# Substitutions in a minibinder designed against a DMP19 domain protein

The target was the DNA mimic protein DMP19 C-terminal domain-containing protein from Bacillota.

Target sequence: MDRLAYEEWEQLWNQLFDKYEEKGYLSFSSDERIWFNVRGLIEAIENGGLISFYYNYGADYLDDTLEDLKKIDAIEVVHLLQKLNELFPNGNPPKDIDERNELIDSWDGQYNDLFEELDKKFYNEQQETLEIKLDKVVKRLLN

Starting binder sequence: GFEDLYGRLDRLKARAAGDPELEEMADEIEATIDANEANQSLLAFYRISYALRRLLYEIEKRNQ

Folding the sequences together gives this model.
Amino acid sequence: MDRLAYEEWEQLWNQLFDKYEEKGYLSFSSDERIWFNVRGLIEAIENGGLISFYYNYGADYLDDTLEDLKKIDAIEVVHLLQKLNELFPNGNPPKDIDERNELIDSWDGQYNDLFEELDKKFYNEQQETLEIKLDKVVKRLLN
Amino acid sequence: GFEDLYGRLDRLKARAAGDPELEEMADEIEATIDANEANQSLLAFYRISYALRRLLYEIEKRNQ
């Protein structure tokens, strides 16, 4: 098993958050940003499905997250997000979290079957591979 | 927001029931969510999410 021990991983992760808090998002190296954005996406999905990412703060960095997913060859996850993006005006989710929440709430549940379909694809087809790809990034940061 | 975090916690509590150490971890996470509910932020959201992932890891480890 090549996954990091949780204690080693947790210490590095706390350092990343301290860096974000003290120096801001733009201070991240390329690999730090990939880790921050892609792990944030995975955790949002774990919390409440793909749409949860759009309800929450991580989607302020959606464009960067799509770029970061492409950098680690997670193209099928990019396609899942692009399908959700198409639901927003002009395919462009607002960068403002309050605007995103208002728009999603206005759909009044009409896309819930689509959300469930995409969530199943993520959990059944993509999550394990995405975790492996992300672990390679984290291993580079440890060196 | 934080409603998703409470939802994830509730699902994990069902799996942790009957194990005092796991129940204590879940209680600590709940207290942390409660403490940050009035002043939500991306950092708080992600730190709590990782505590939930840690709890899941411990639950799965004991099922082996």

All structures and effects on binding described here were computed, and none was measured experimentally.

## Helix 1 and the flanking contacts of helix 3

In round 1, the binder substitutions R11K and S41T were predicted to be unfavorable for binding. R11, in helix 1, had hydrogen-bonded to the backbone of target E46 and N47, while loop residue S41 only grazed target Y57. The variant could not be placed reliably on the target. Lysine may have reproduced arginine's hydrogen bonds poorly, although an effect of S41T could not be excluded.

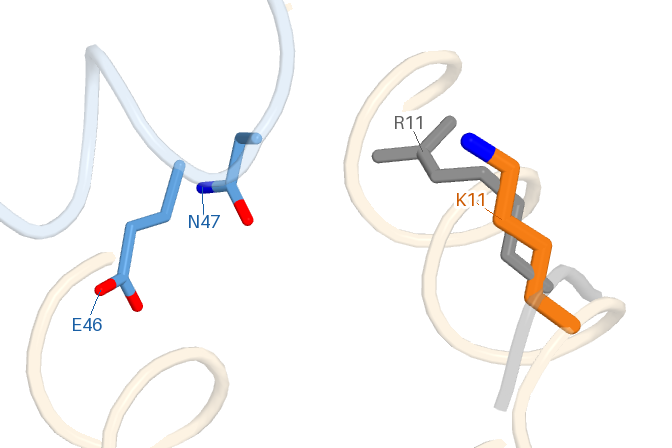
R11K near target E46 and N47, with the old side chain in gray, the new one in orange and target residues in blue. In every panel, a dashed line is a polar contact in that particular model; some don't hold up in repeat predictions, and the text doesn't count them.

In round 2, L42Y with R53Y reduced predicted target engagement relative to the parent sequence, still the starting binder. In helix 3, L42 had nestled among target Y20, F36, Y57 and Y61, and R53 had formed salt bridges with target E43 and E46. No dependable binding mode emerged, perhaps reflecting crowding at position 42, lost charge at position 53, or both.

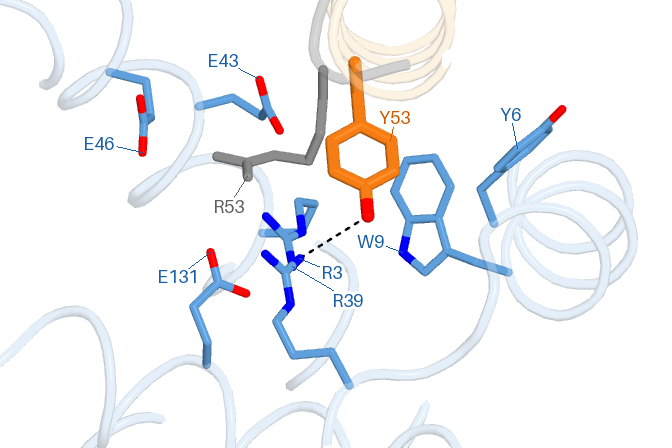
R53Y and surrounding target residues, including R39, E43 and E46.

Introduced into the parent sequence in round 3, G1E and L42F loosened modelled binding. The binder's terminal G1 had made a backbone hydrogen bond to target N56. Phenylalanine kept position 42 hydrophobic but may have fitted the target's aromatic cluster less well than leucine. The modelled complex was too uncertain to confirm this.

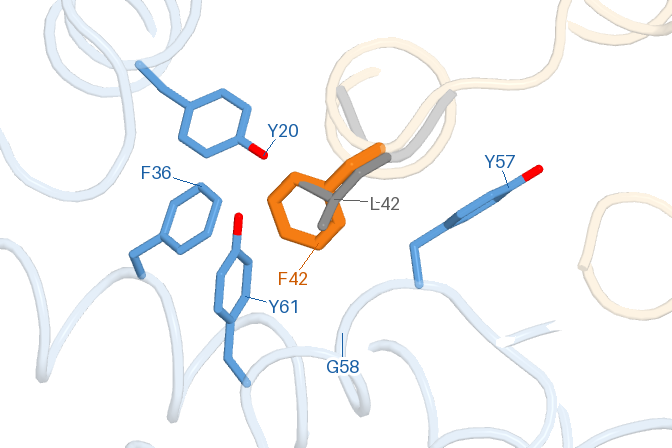
L42F superimposed on the parent pose, with target Y20, F36, Y57 and Y61.

The round 4 pair, D4L and R53K, was computed to be unfavorable. Binder D4 had rested against target N47 and hydrogen-bonded to target S52, a bond unavailable to a leucine side chain. Lysine retained the charge of binder R53 but lacked the broad guanidinium group that had bridged target E43 and E46. With no reliable pose, the new contacts were unknown.

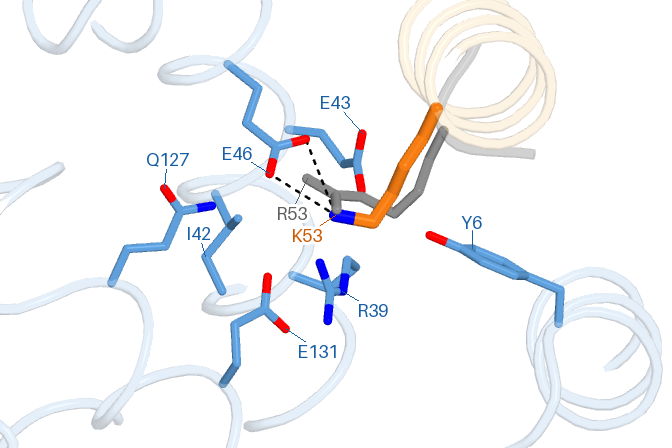
R53K amid target residues including Y6, R39, E43 and E46.

In round 5, predicted engagement fell with G1S and L42F, and the binder's placement was again uncertain. L42F had now fared poorly beside both an acidic and a small polar residue at position 1. This suggested a poor fit in the aromatic cluster, but both variants also replaced the glycine that had bonded to target N56.

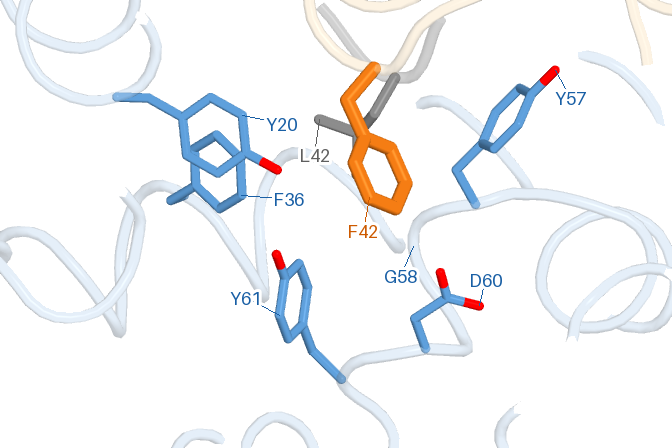
L42F overlaid on the parent pose, near target Y20, F36, Y57, D60 and Y61.

Built into the parent sequence in round 6, L5E and R11P weakened predicted binding. Binder L5 had only brushed target N47, whereas R11 had bonded to the target backbone. Proline cannot supply those bonds and tends to disrupt helices, making it a plausible cause, although no trustworthy complex was obtained and L5E was not tested alone.

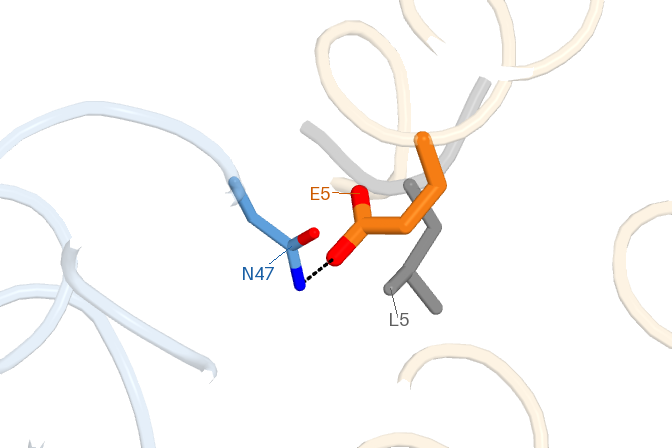
L5E beside target N47.

## Helix 3 and the target surface around W9 and W13

In round 7, Y50M with R54K was predicted to be strongly favorable, and both entered the parent sequence. Binder Y50 had lain against target W9, W13, F17, R39 and E43, and methionine kept all of these but F17. K54, like the arginine before it, contacted target Y6 and paired with E10, while binder R53 gained packing against target E46. A flexible methionine may have settled more easily against the tryptophans than a rigid ring, but this round did not separate the substitutions.

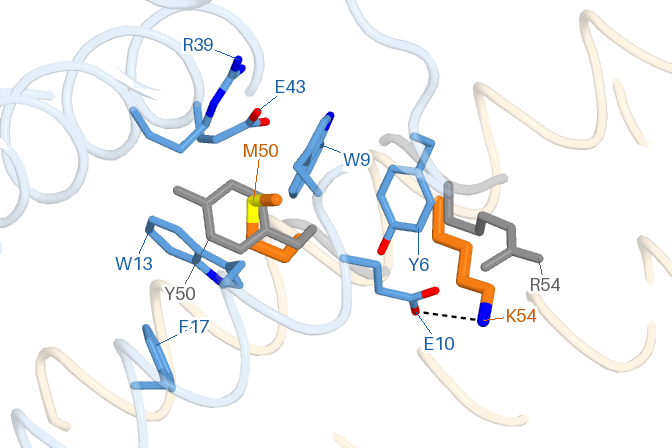
Y50M and R54K with target Y6, W9, E10, W13, F17, R39 and E43.

In round 8, R47Q with M50V sharply reduced computed engagement relative to the new parent sequence. Glutamine at binder position 47 stayed against target F17 but lost the salt bridge to E21. Valine at position 50 still met target W9 and W13 but no longer reached R39 or E43. Either the lost charge or the shorter reach could have contributed.

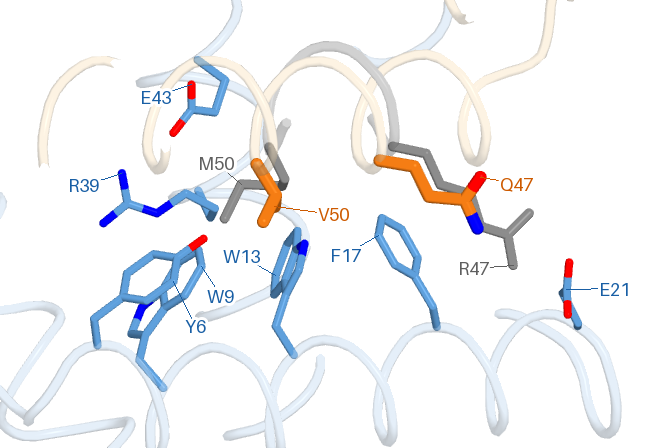
M50V and R47Q with target residues including W9, W13, F17 and E21.

Made alone in round 9, the reversion K54R loosened predicted binding. Both residues contacted target Y6 and formed a salt bridge with E10, and arginine even added a backbone hydrogen bond with Y6, so the contacts did not explain the decline. The result did indicate that lysine had contributed to the gain in round 7.

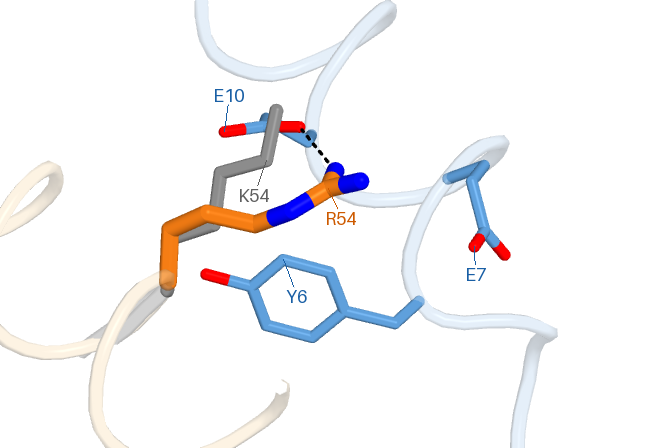
K54R near target Y6, E7 and E10.

In round 10, S41I with Y57N was strongly unfavorable for modelled binding. Binder position 41 remained at the margin of the interface. Binder Y57 had lain across target Y6 and E7, and asparagine kept the Y6 contact and the hydrogen bond to E7 but lost the packing against E7. Elsewhere, binder G1 lost its bond to target N56 and R53 its packing against target E46, although binder Y46 gained a bond to the backbone of target F36. The ring at position 57 may have helped seat the end of helix 3.

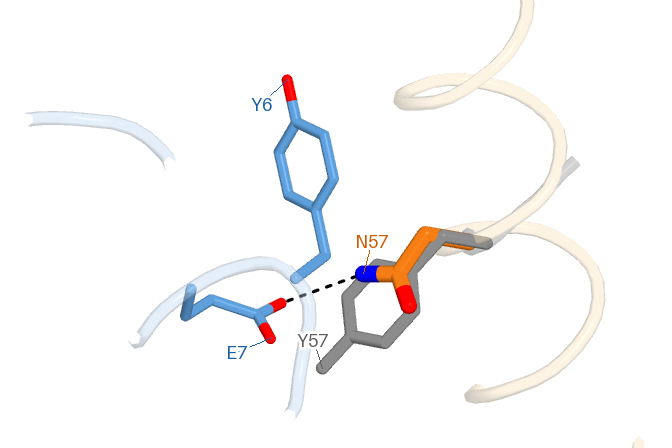
Binder Y57N beside target Y6 and E7.

In round 11, L56Q improved predicted engagement and was carried forward. Binder L56 had made no persistent contact with the target, and glutamine only skimmed target E46. A polar amide may have suited this acidic edge better than leucine, but direct contacts explained little of the gain.

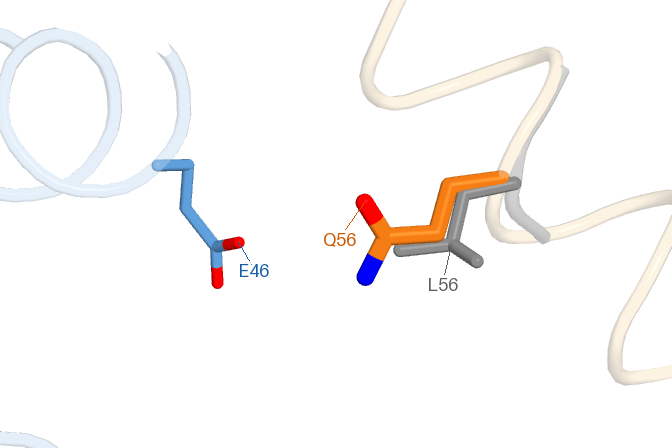
L56Q near target E46.

## The central interface around target F17, E43 and N47

Engineered into the parent sequence in round 12, Y46M and M50Y weakened computed binding. Binder M46 kept the tyrosine's contacts with target F17, F36 and G40 and added W13. Y50 remained on the target tryptophans but exchanged R39 and E43 for E10 and F17. Neighboring contacts shifted too, with binder L42 leaving target Y20 and binder R47 pairing with target D18. The decline was consistent with a preference for methionine at position 50, without isolating it.

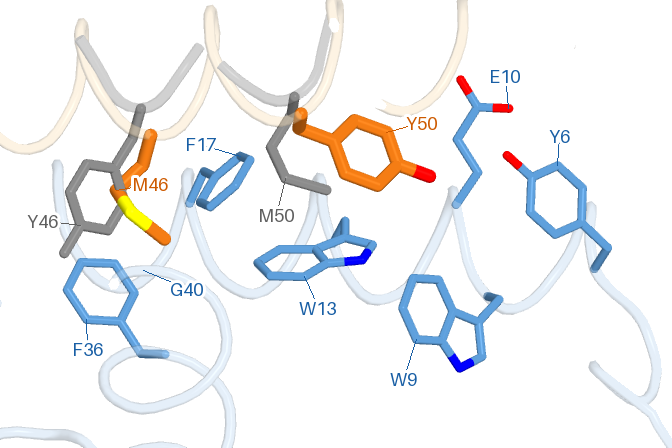
M50Y and Y46M with target residues including W9, W13, F17 and F36.

In round 13, predicted engagement was reduced by R8G and R47V. Binder R8 had formed a salt bridge with target E43, leaned on E46 and N47, and hydrogen-bonded to N47, whereas glycine scarcely reached N47. V47 retained contact with target F17 but lost the salt bridge to E21, and binder S49 lost its bond to target N47. New contacts from binder L5, Q40 and F45 apparently did not compensate. Glycine may also have destabilized helix 1.

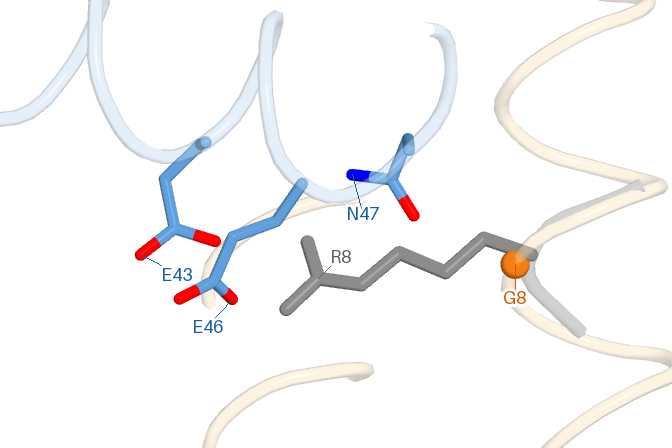
R8G with target E43, E46 and N47.

Placed in the parent sequence in round 14, R8S and R53S greatly loosened modelled binding. Both binder arginines had paired with target E43, and R53 also with E46. Serine offered neither their charge nor their length, and the variant had no well-defined pose. The acidic patch thus appeared to need positive partners, even though R53 had sat near the like-charged target R39.

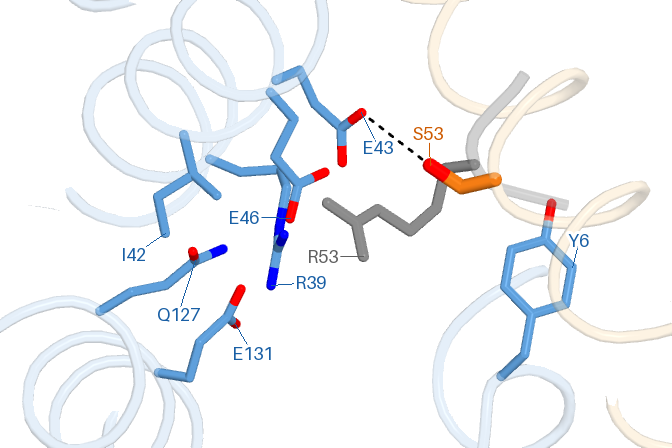
R53S among target residues including Y6, R39, E43 and E46.

In round 15, F45Y with Y46M was predicted to be favorable, and both joined the parent sequence. Binder F45 had contacted target N56 and Y57. Tyrosine gave up the Y57 contact, stayed against N56 and hydrogen-bonded to target N47 and N56, while binder D4 also gained a bond to N56. M46 again added target W13 to F17, F36 and G40. The hydroxyl plausibly suited the asparagines and the methionine the aromatic surface, though neither could be credited alone.

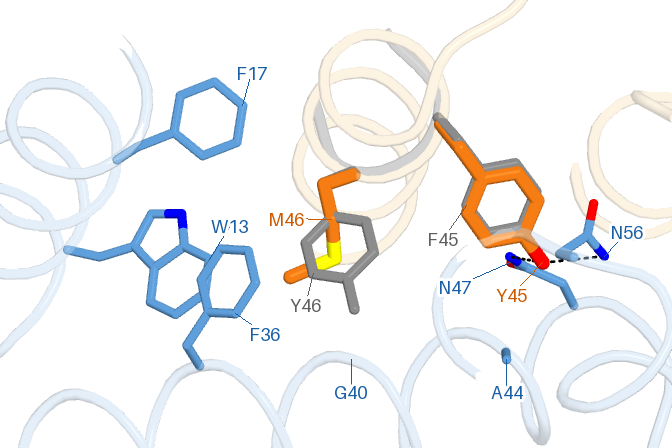
Y46M and F45Y with target W13, F17, F36, G40, A44, N47 and N56.

## The binder N terminus and the aromatic patches

In round 16, G1H left computed engagement comparable to that of the parent sequence and was not retained. Binder G1 had made only glancing contact with target N56 and N101. Histidine lay against target Y55, made a backbone hydrogen bond to N56 and bonded to N101. Such contacts at a flexible terminus may have been offset by the cost of ordering it.

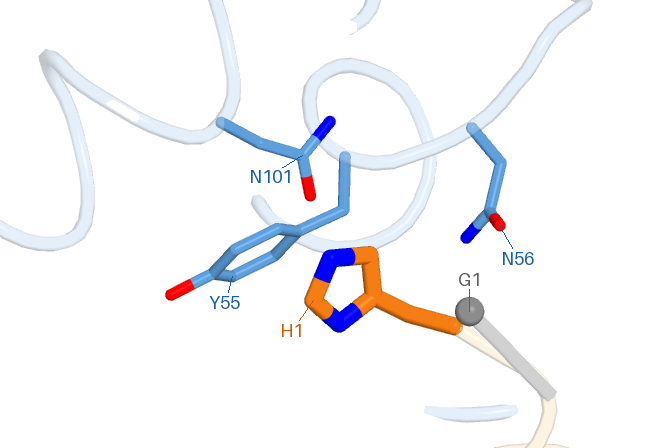
G1H near target Y55, N56 and N101.

Introduced in round 17, L42M and M50I roughly preserved predicted binding, and the parent sequence was kept. Binder M42 contacted target Y20, Y57 and Y61 but not F36. I50 held target W9, W13 and R39 while trading E43 for Y6, and binder Y45 gained contact with target Y57. Similarly sized hydrophobic residues therefore seemed acceptable, unless opposing effects had cancelled.

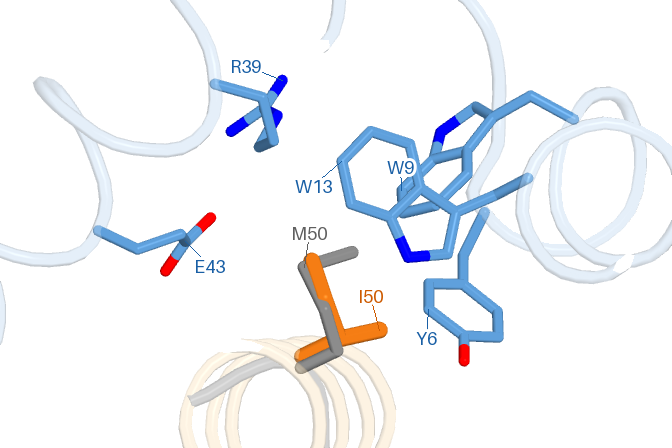
M50I with target Y6, W9, W13, R39 and E43.

In round 18, G1H with L42N was about neutral for modelled binding and was not adopted. Binder H1 contacted target I97 and hydrogen-bonded to N101. N42 lost the leucine's packing against target Y20, F36 and Y61, but stayed against Y57 and hydrogen-bonded to Y20. The new polar bonds may have balanced the lost hydrophobic contact.

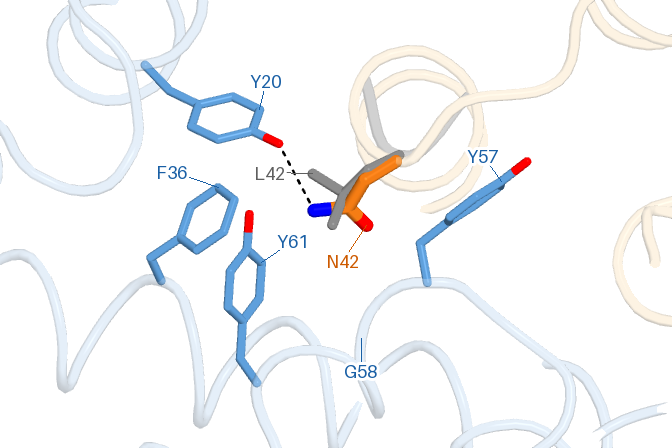
L42N with target Y20, F36, Y57, G58 and Y61.

## The complete interface

The best design was that of round 15, which carried F45Y, Y46M, Y50M, R54K and L56Q and was predicted to bind far better than the starting binder.

Final binder sequence: GFEDLYGRLDRLKARAAGDPELEEMADEIEATIDANEANQSLLAYMRISMALRKLQYEIEKRNQ

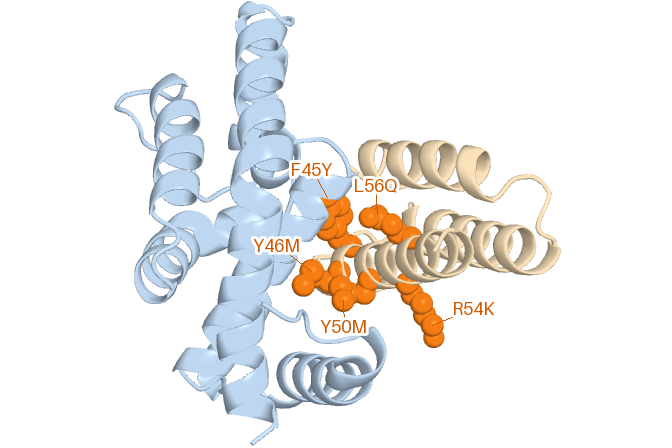
The final complex, with the target in pale blue, the binder in pale orange and side chains that differ from the start as orange spheres.

The predictions favored a helix 3 that presented flexible hydrophobic side chains to the target's aromatic surface, with binder M46 against target W13, F17 and F36, and M50 against W9 and W13. Isoleucine appeared tolerable at position 50. At the edges, the favored design used tyrosines that could both pack and hydrogen-bond, with binder Y45 at target N47 and N56, and binder Y57 at target Y6 and E7. Binder position 42 held leucine and, in paired substitutions, tolerated methionine or asparagine.

Around this core, the predictions favored arginines at binder positions 8 and 53 facing target E43 and E46, supported by hydrogen bonds from binder D4, R11 and S49 around target N47. Single substitutions supported lysine over arginine at position 54 and glutamine over leucine at position 56, whereas extra contacts at the N terminus brought no clear benefit.

The changes to avoid were inferred from paired substitutions and were therefore less certain. They included replacing binder D4 or the arginines at 8, 11, 47 and 53, putting proline or glycine in helix 1, placing an aromatic ring at 42, using valine or tyrosine at 50, and removing the ring at 57.